Designing a minibinder for a liver fluke cathepsin L-like proteinase

The site on the cathepsin L-like proteinase of Fasciola hepatica poses a mixed chemical problem. Aromatic rings and methionines lie beside polar side chains and exposed loop backbone, so a binder must cover greasy surface while making up for the hydrogen bonds to water that it displaces.

The target sequence is AVPDKIDWRESGYVTEVKDQGNCGSCWAFSTTGTMEGQYMKNERTSISFSEQQLVDCSGPWGNNGCSGGLMENAYQYLKQFGLETESSYPYTAVEGQCRYNKQLGVAKVTGYYTVHSGSEVELKNLVGARRPAAVAVDVESDFMMYRSGIYQSQTCSPLRVNHAVLAVGYGTQGGTDYWIVKNSWGTYWGERGYIRMARNRGNMCGIASLASLPMVARFP

The starting binder, a helical protein of 66 residues, is SRRERLEEWFESMSDEDLDNLKAQIEEGSLEAFYALSRENKRKFFEFAREDSEELVRVFREFRRRR

Structure prediction before any mutation:
Amino acid sequence: AVPDKIDWRESGYVTEVKDQGNCGSCWAFSTTGTMEGQYMKNERTSISFSEQQLVDCSGPWGNNGCSGGLMENAYQYLKQFGLETESSYPYTAVEGQCRYNKQLGVAKVTGYYTVHSGSEVELKNLVGARRPAAVAVDVESDFMMYRSGIYQSQTCSPLRVNHAVLAVGYGTQGGTDYWIVKNSWGTYWGERGYIRMARNRGNMCGIASLASLPMVARFP
Amino acid sequence: SRRERLEEWFESMSDEDLDNLKAQIEEGSLEAFYALSRENKRKFFEFAREDSEELVRVFREFRRRR
Repeated sequence: AVPDKIDWRESGYVTEVKDQGNCGSCWAFSTTGTMEGQYMKNERTSISFSEQQLVDCSGPWGNNGCSGGLMENAYQYLKQFGLETESSYPYTAVEGQCRYNKQLGVAKVTGYYTVHSGSEVELKNLVGARRPAAVAVDVESDFMMYRSGIYQSQTCSPLRVNHAVLAVGYGTQGGTDYWIVKNSWGTYWGERGYIRMARNRGNMCGIASLASLPMVARFP
Repeated sequence: SRRERLEEWFESMSDEDLDNLKAQIEEGSLEAFYALSRENKRKFFEFAREDSEELVRVFREFRRRR
């Protein structure tokens, strides 16, 4: 049984809000976000992981750099290679040559959890029991214009996910359940870089359609 | 006024960024959104935070006149 509400930002499992810039690398930011939560859980050390390494190096595992990718493909890459920190492999928002240095790798993936597609109950259990989870949502213009409050969309589709983000918690306000979601568009968007999205409203925007959470260990 | 600030901003944008903003607003295009300069993305968020309906309305009026 998980709590009725949780916000992992309050317990140190979530790093600062980042900004992907002109690169379609949301999948990398979703990956590093869930990895950061797992690393804090297992190692009790706050660390910020490199999205640029994932952009530059995980192509052979099916990702397409600034043109898209999947968090699960990044997990497969990380089964073989250690993920470096933001400081050792900084973010440039452009695809570059892989500059991975194995001596600077910090964390690896040994497996990952998923939920049945659309199951917000399973997503709640995953987030509540295991920390922030990587998720995908369908982003439309109203999402891009989101300012504050609980987002309830009439236009997004649970069948058309196109943007990767991080579920860092959940709760209820005024009878409306919500997810707490970390985006990667800087702090000027939304609630200082976050969005609260309606929860238990028919898998709104597909938030439970492609959820995952990696099993993380120290590298090597 | 905010309307004047919006029109000034739109006039400062390249034709390419105006087309990208159109696709973002009308179609929800993430590709177009990522193609906007960092400063134009920030201005978009600033104006949308103030009044997203006015942003869309003034933008559509601006494009019709051009």

All structures and binding outcomes here are computed predictions, with nothing measured. Each mutant is made from, and compared with, the parent sequence, meaning the best binder so far.

Are p.Leu30Glu, p.Phe33Leu and p.Lys41Met likely to make the binder stickier? No, likely far less sticky. In the parent sequence, Leu30 nestles among target Val139, Met144, Asn162 and Trp185, while binder Phe33 meets target Trp185 and binder Lys41 hydrogen-bonds to target Asn22. The mutant cannot be placed reliably. Burying a charge is a plausible cause, though any of the substitutions could contribute.

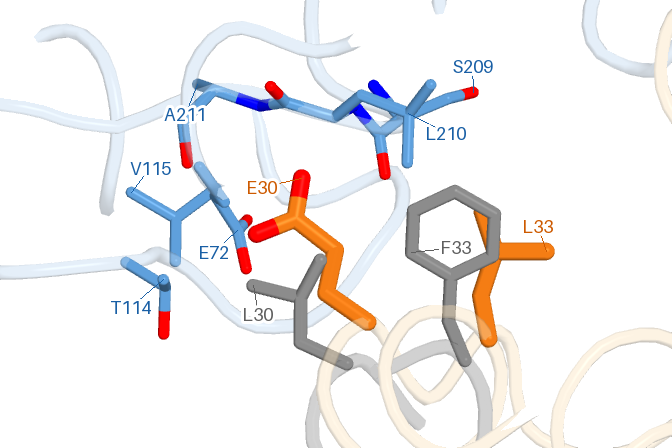
With the old binder overlaid on the new pose, p.Leu30Glu and p.Phe33Leu appear (old gray, new orange) near target Glu72, Val115 and Leu210 (blue). Throughout, dashed lines are the polar contacts of just the one model drawn; a bond that most other predictions lack is treated as absent in the text.

If p.Glu27Lys, p.Phe45Ile and p.Arg49Tyr went in, would the complex be more or less stable? Far less stable, by prediction, with no dependable docking. Binder Glu27 only grazes target Glu140, but binder Phe45 lies against target Trp185, Tyr188 and Trp189. Binder Arg49 rests on target Arg147 and hydrogen-bonds to the backbone of target Tyr188 and Gly190. Disturbing this cluster probably explains the loss.

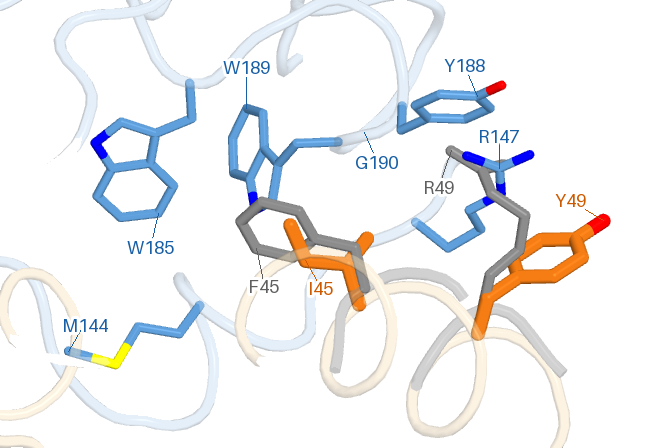
Here p.Phe45Ile and p.Arg49Tyr appear with target Arg147, Trp185, Tyr188 and Trp189.

Is binding lost with p.Asp15Glu and p.Ser52Ala? No, predicted binding is roughly preserved, and the parent sequence stays. Binder position 15 makes no lasting contact, and Ala52 touches target Met145 as serine does, suggesting that the hydroxyl is dispensable.

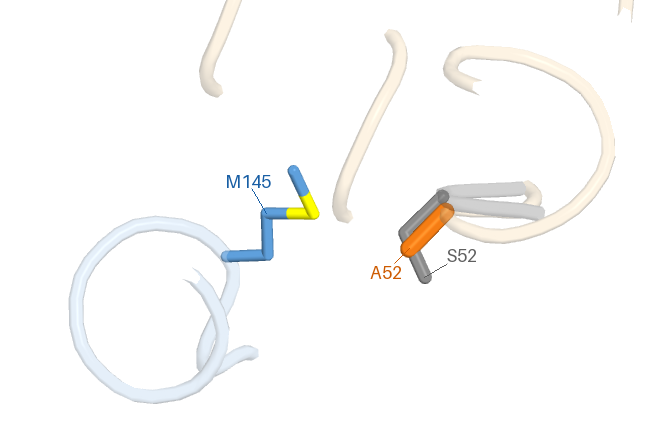
The substitution p.Ser52Ala sits beside target Met145.

Assume p.Tyr34Trp and p.Arg42Trp were introduced. Is binding predicted to drop? Yes, steeply, leaving the binder's placement uncertain. Binder Tyr34 hydrogen-bonds to target Gln20 and His163, while binder Arg42 leans on target Tyr188. Tryptophan lacks tyrosine's hydroxyl and may be too bulky at either position.

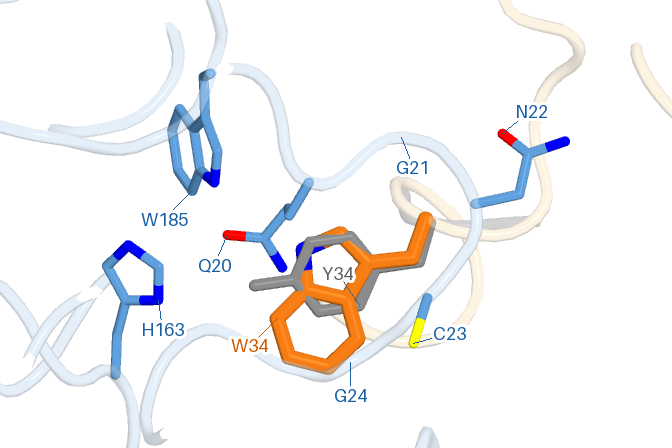
Target Gln20, His163 and Trp185 are drawn around p.Tyr34Trp.

Are p.Arg3Glu, p.Tyr34Phe and p.Glu54Leu likely to make the binder stickier? No, likely less sticky. Binder positions 3 and 54 lie outside the interface. Phe34 keeps ring contact with target Gln20 and Trp185 but loses the hydrogen bonds to target Gln20 and His163, which points to the missing hydroxyl.

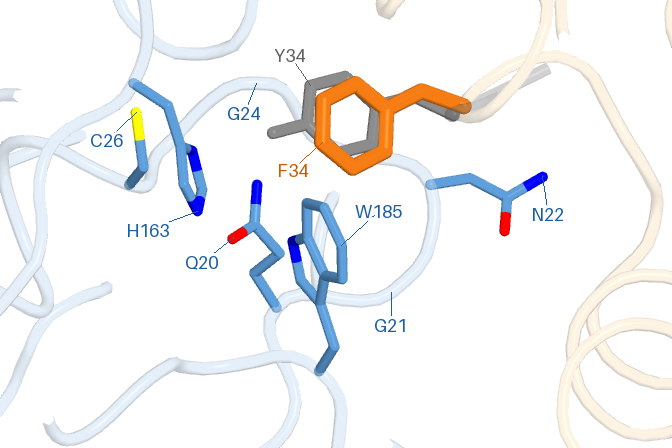
Here p.Tyr34Phe appears with target Gln20, His163 and Trp185.

With p.Ala35Gln and p.Arg42Tyr, would the complex be more or less stable? About equally stable in the prediction, so neither is kept. Binder position 35 still only brushes target Asn22, and Tyr42 takes over arginine's contact with target Tyr188, apparently an even exchange.

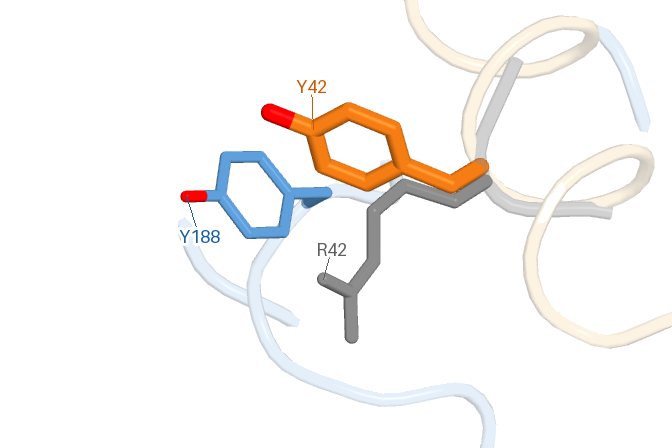
The substitution p.Arg42Tyr sits beside target Tyr188.

Is binding lost with p.Ala35Leu, p.Ala48Phe and p.Arg49Leu? Yes, predicted binding declines sharply, and no convincing complex forms. Binder position 35 is peripheral, but Ala48 sits against target Met145, where a ring may not fit. Leucine at binder position 49 also cannot donate arginine's side-chain hydrogen bonds.

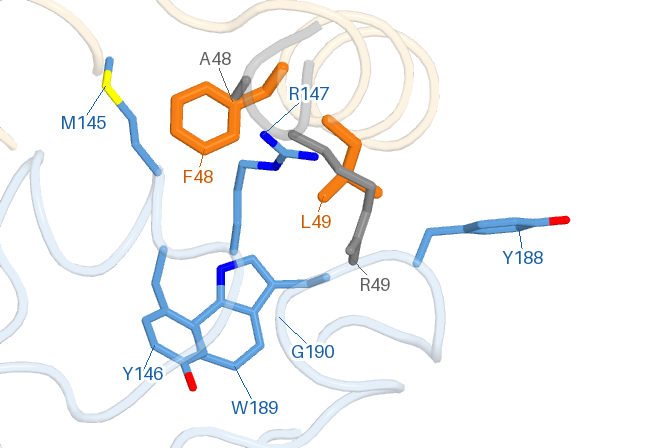
Target Met145, Arg147 and Tyr188 are drawn with p.Arg49Leu and p.Ala48Phe.

Assume p.Asn20Asp and p.Lys22Asp were introduced. Is binding predicted to drop? No, it is predicted to rise slightly, and both enter the parent sequence. They make the binder's second helix more negative, but neither position steadily touches the target before or after, so contacts do not explain the gain.

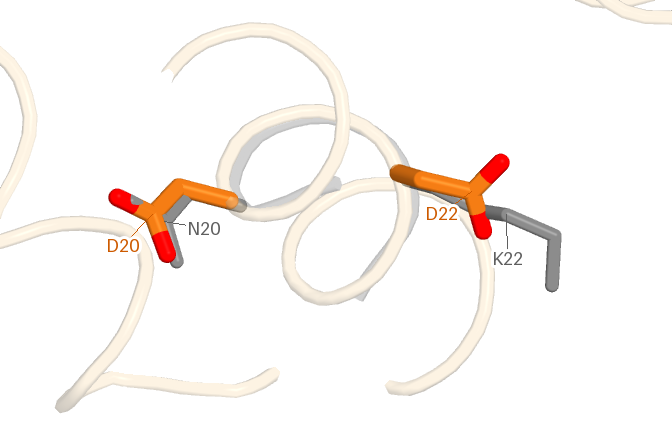
The substitutions p.Asn20Asp and p.Lys22Asp have no target residue near enough to draw.

Are p.Tyr34Ser and p.Arg49Ser likely to make the binder stickier? No, likely far less sticky, with no trustworthy placement. Serine is polar but probably too short to reach target Gln20 and His163 from binder position 34, or the target's Tyr188 and Gly190 backbone from position 49.

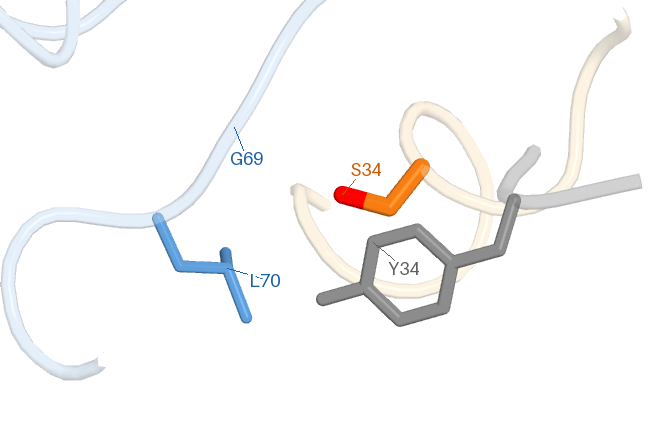
With the old binder overlaid on the new pose, p.Tyr34Ser appears near target Gly69 and Leu70.

If p.Gly28Leu and p.Arg38Asn went in, would the complex be more or less stable? It is predicted to be far less stable, and its arrangement is unclear. Binder Gly28, in a loop, skims target Val139, Ser141 and Met144, while binder Arg38 grazes target Asp19 and Asn22. Leucine could crowd the target or strain the loop.

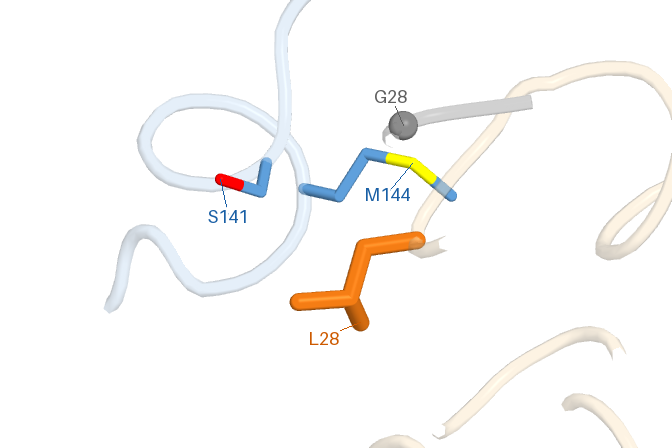
Here p.Gly28Leu appears with target Ser141 and Met144.

Is binding lost with p.Leu30Val and p.Tyr34Asn? Yes, predicted binding declines, though only slightly. Binder Val30 still touches target Val139 but no longer reaches Met144, Asn162 or Trp185. Binder Asn34 hydrogen-bonds to target Gln20 but not His163. Keeping one position greasy and the other polar may soften the loss, as may new contacts from binder Arg38 to target Asp19 and Gly21.

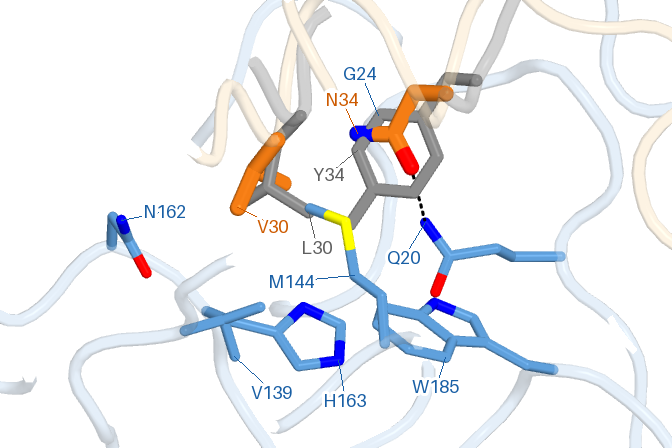
Target Gln20, Val139 and His163 are drawn with p.Tyr34Asn and p.Leu30Val.

Assume p.Arg38Asn were introduced alone. Is binding predicted to drop? No, it is predicted to rise slightly, and this mutant becomes the parent sequence. Faint contact with target Asp19 and Asn22 becomes faint contact with Gly21 and Asn22, which hardly explains the gain. The result does implicate p.Gly28Leu in the earlier pair's decline.

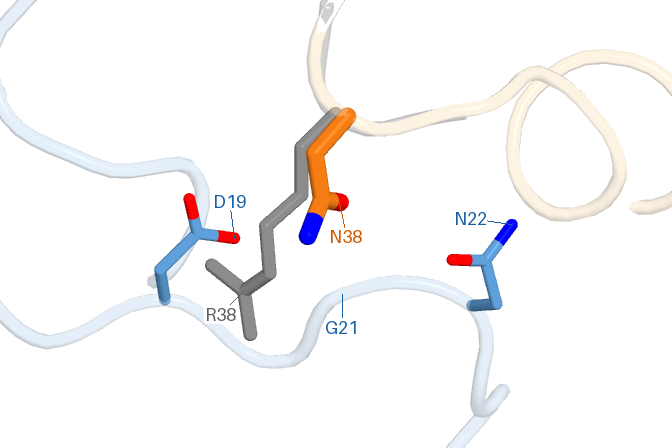
Here p.Arg38Asn appears with target Asp19, Gly21 and Asn22.

Are p.Ile25Leu and p.Arg49Met likely to make the binder stickier? No, likely far less sticky, without a settled pose. Binder Ile25 touches target Met145 and makes a backbone hydrogen bond to target Ser141, an arrangement leucine might disturb. Methionine at binder position 49 keeps much of arginine's length but lacks its hydrogen-bond donors, hinting that length is not enough.

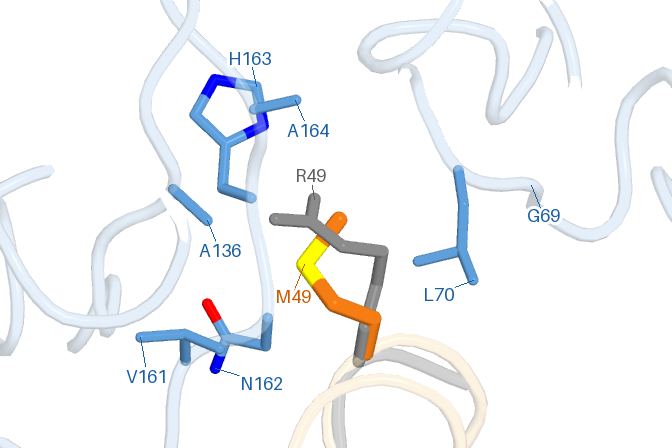
With the old binder overlaid on the new pose, p.Arg49Met appears near target Leu70, Asn162 and His163.

With p.Ile25Ser, p.Ser29Tyr and p.Lys41Tyr, would the complex be more or less stable? Far less stable in the prediction, with no reliable geometry. The mutant shrinks a side chain that meets target Met145 and adds rings where binder Ser29 brushes target Met144 and binder Lys41 brushes target Gly21 and Asn22. Lost packing and crowding are both possible causes.

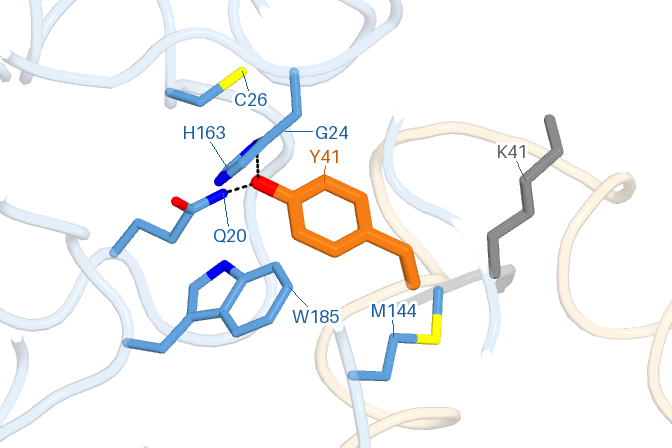
With the old binder overlaid on the new pose, p.Lys41Tyr appears near target Gln20, His163 and Trp185.

Is binding lost with p.Leu30Glu and p.Lys43Leu? Yes, predicted binding declines greatly, and the docking is doubtful. Binder Lys43 has no lasting target contact, so suspicion again falls on placing a carboxylate among target Val139, Met144 and Trp185.

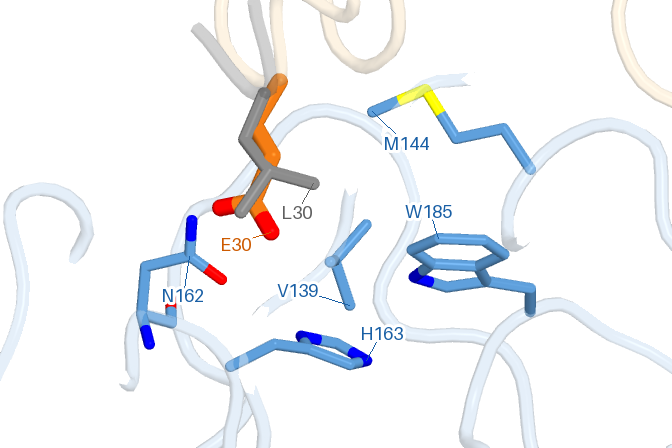
Target Val139, Met144 and Trp185 are drawn around p.Leu30Glu.

Assume p.Asp20Asn and p.Lys41Arg were introduced. Is binding predicted to drop? No, it is predicted to rise, and both are kept. Binder position 20 reverts to asparagine, still outside the interface. Where lysine only brushes the target, Arg41 lies against target Gly21 and hydrogen-bonds to its backbone, plausibly helped by its broad guanidinium group. Binder Phe33 also gains contact with target Met144, and binder Tyr34 gains a hydrogen bond to target Trp185.

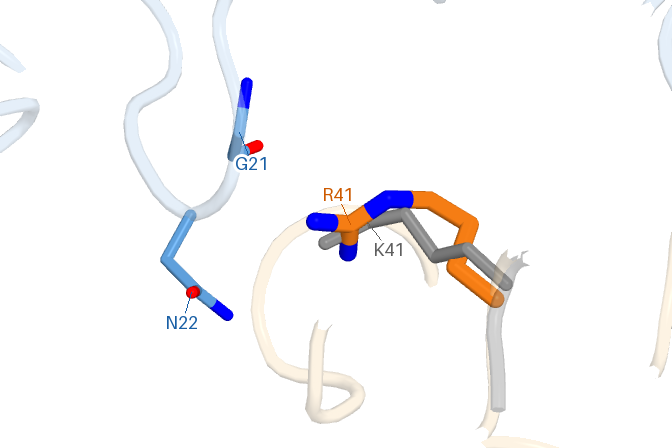
The substitution p.Lys41Arg sits beside target Gly21 and Asn22.

Are p.Glu7Ile, p.Gln24Met and p.Asn38Pro likely to make the binder stickier? Yes, likely stickier, and all are kept. Binder position 7 makes no steady contact, and Pro38 just grazes target Asn22. Binder Met24 retains glutamine's contact with target Met144, perhaps as a better hydrophobic match. Yet binder positions 24 and 25 lose their backbone hydrogen bonds to target Ser141, and binder Tyr34 loses contact with target Trp185, so contacts explain the gain only partly.

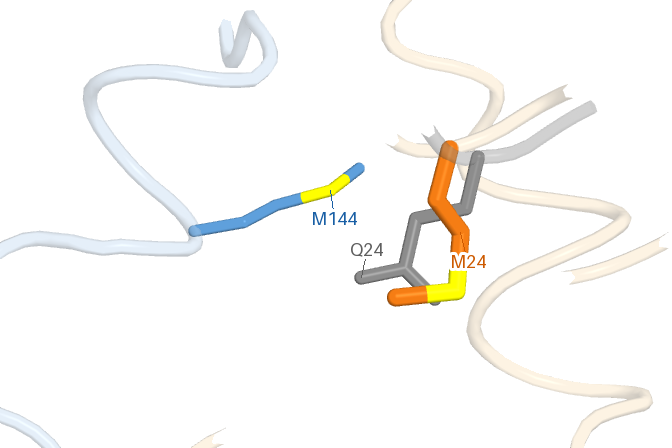
Here p.Gln24Met appears with target Met144.

This last mutant is the best design, predicted to bind far better than the start. Its net substitutions are p.Glu7Ile, p.Lys22Asp, p.Gln24Met, p.Arg38Pro and p.Lys41Arg.

Its sequence is SRRERLIEWFESMSDEDLDNLDAMIEEGSLEAFYALSPENRRKFFEFAREDSEELVRVFREFRRRR

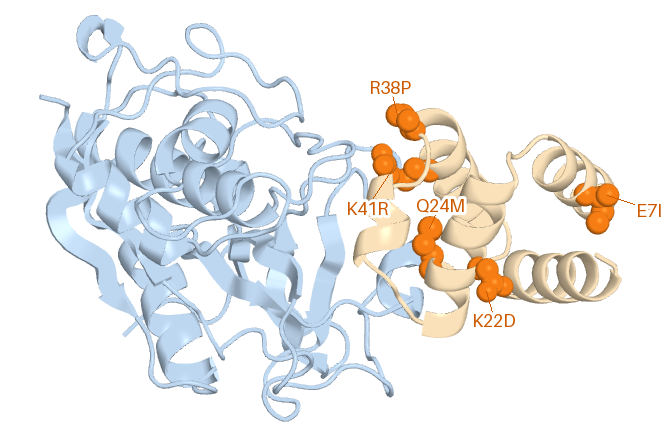
The whole final complex shows the target in pale blue and the binder in pale orange, with side chains that differ from the start as orange spheres.

Against this target, the predictions favor a hydrophobic center flanked by hydrogen bonds. Binder Leu30, Phe33, Phe44 and Phe45 cover the patch formed by target Val139, Met144, Met145, Trp185, Tyr188 and Trp189, while small side chains at binder positions 48 and 52 meet target Met145. On the flanks, the predictions favor binder Tyr34, whose hydroxyl reaches target Gln20 and His163, and binder Arg49, which engages target loop backbone. Binder Met24 and Arg41 accompany gains, though neither is tested alone.

The predictions disfavor a negative charge at binder position 30, bulk at Gly28, and the tested replacements for Tyr34 and Arg49. Each of these warnings is an inference from mutants that carry other substitutions too.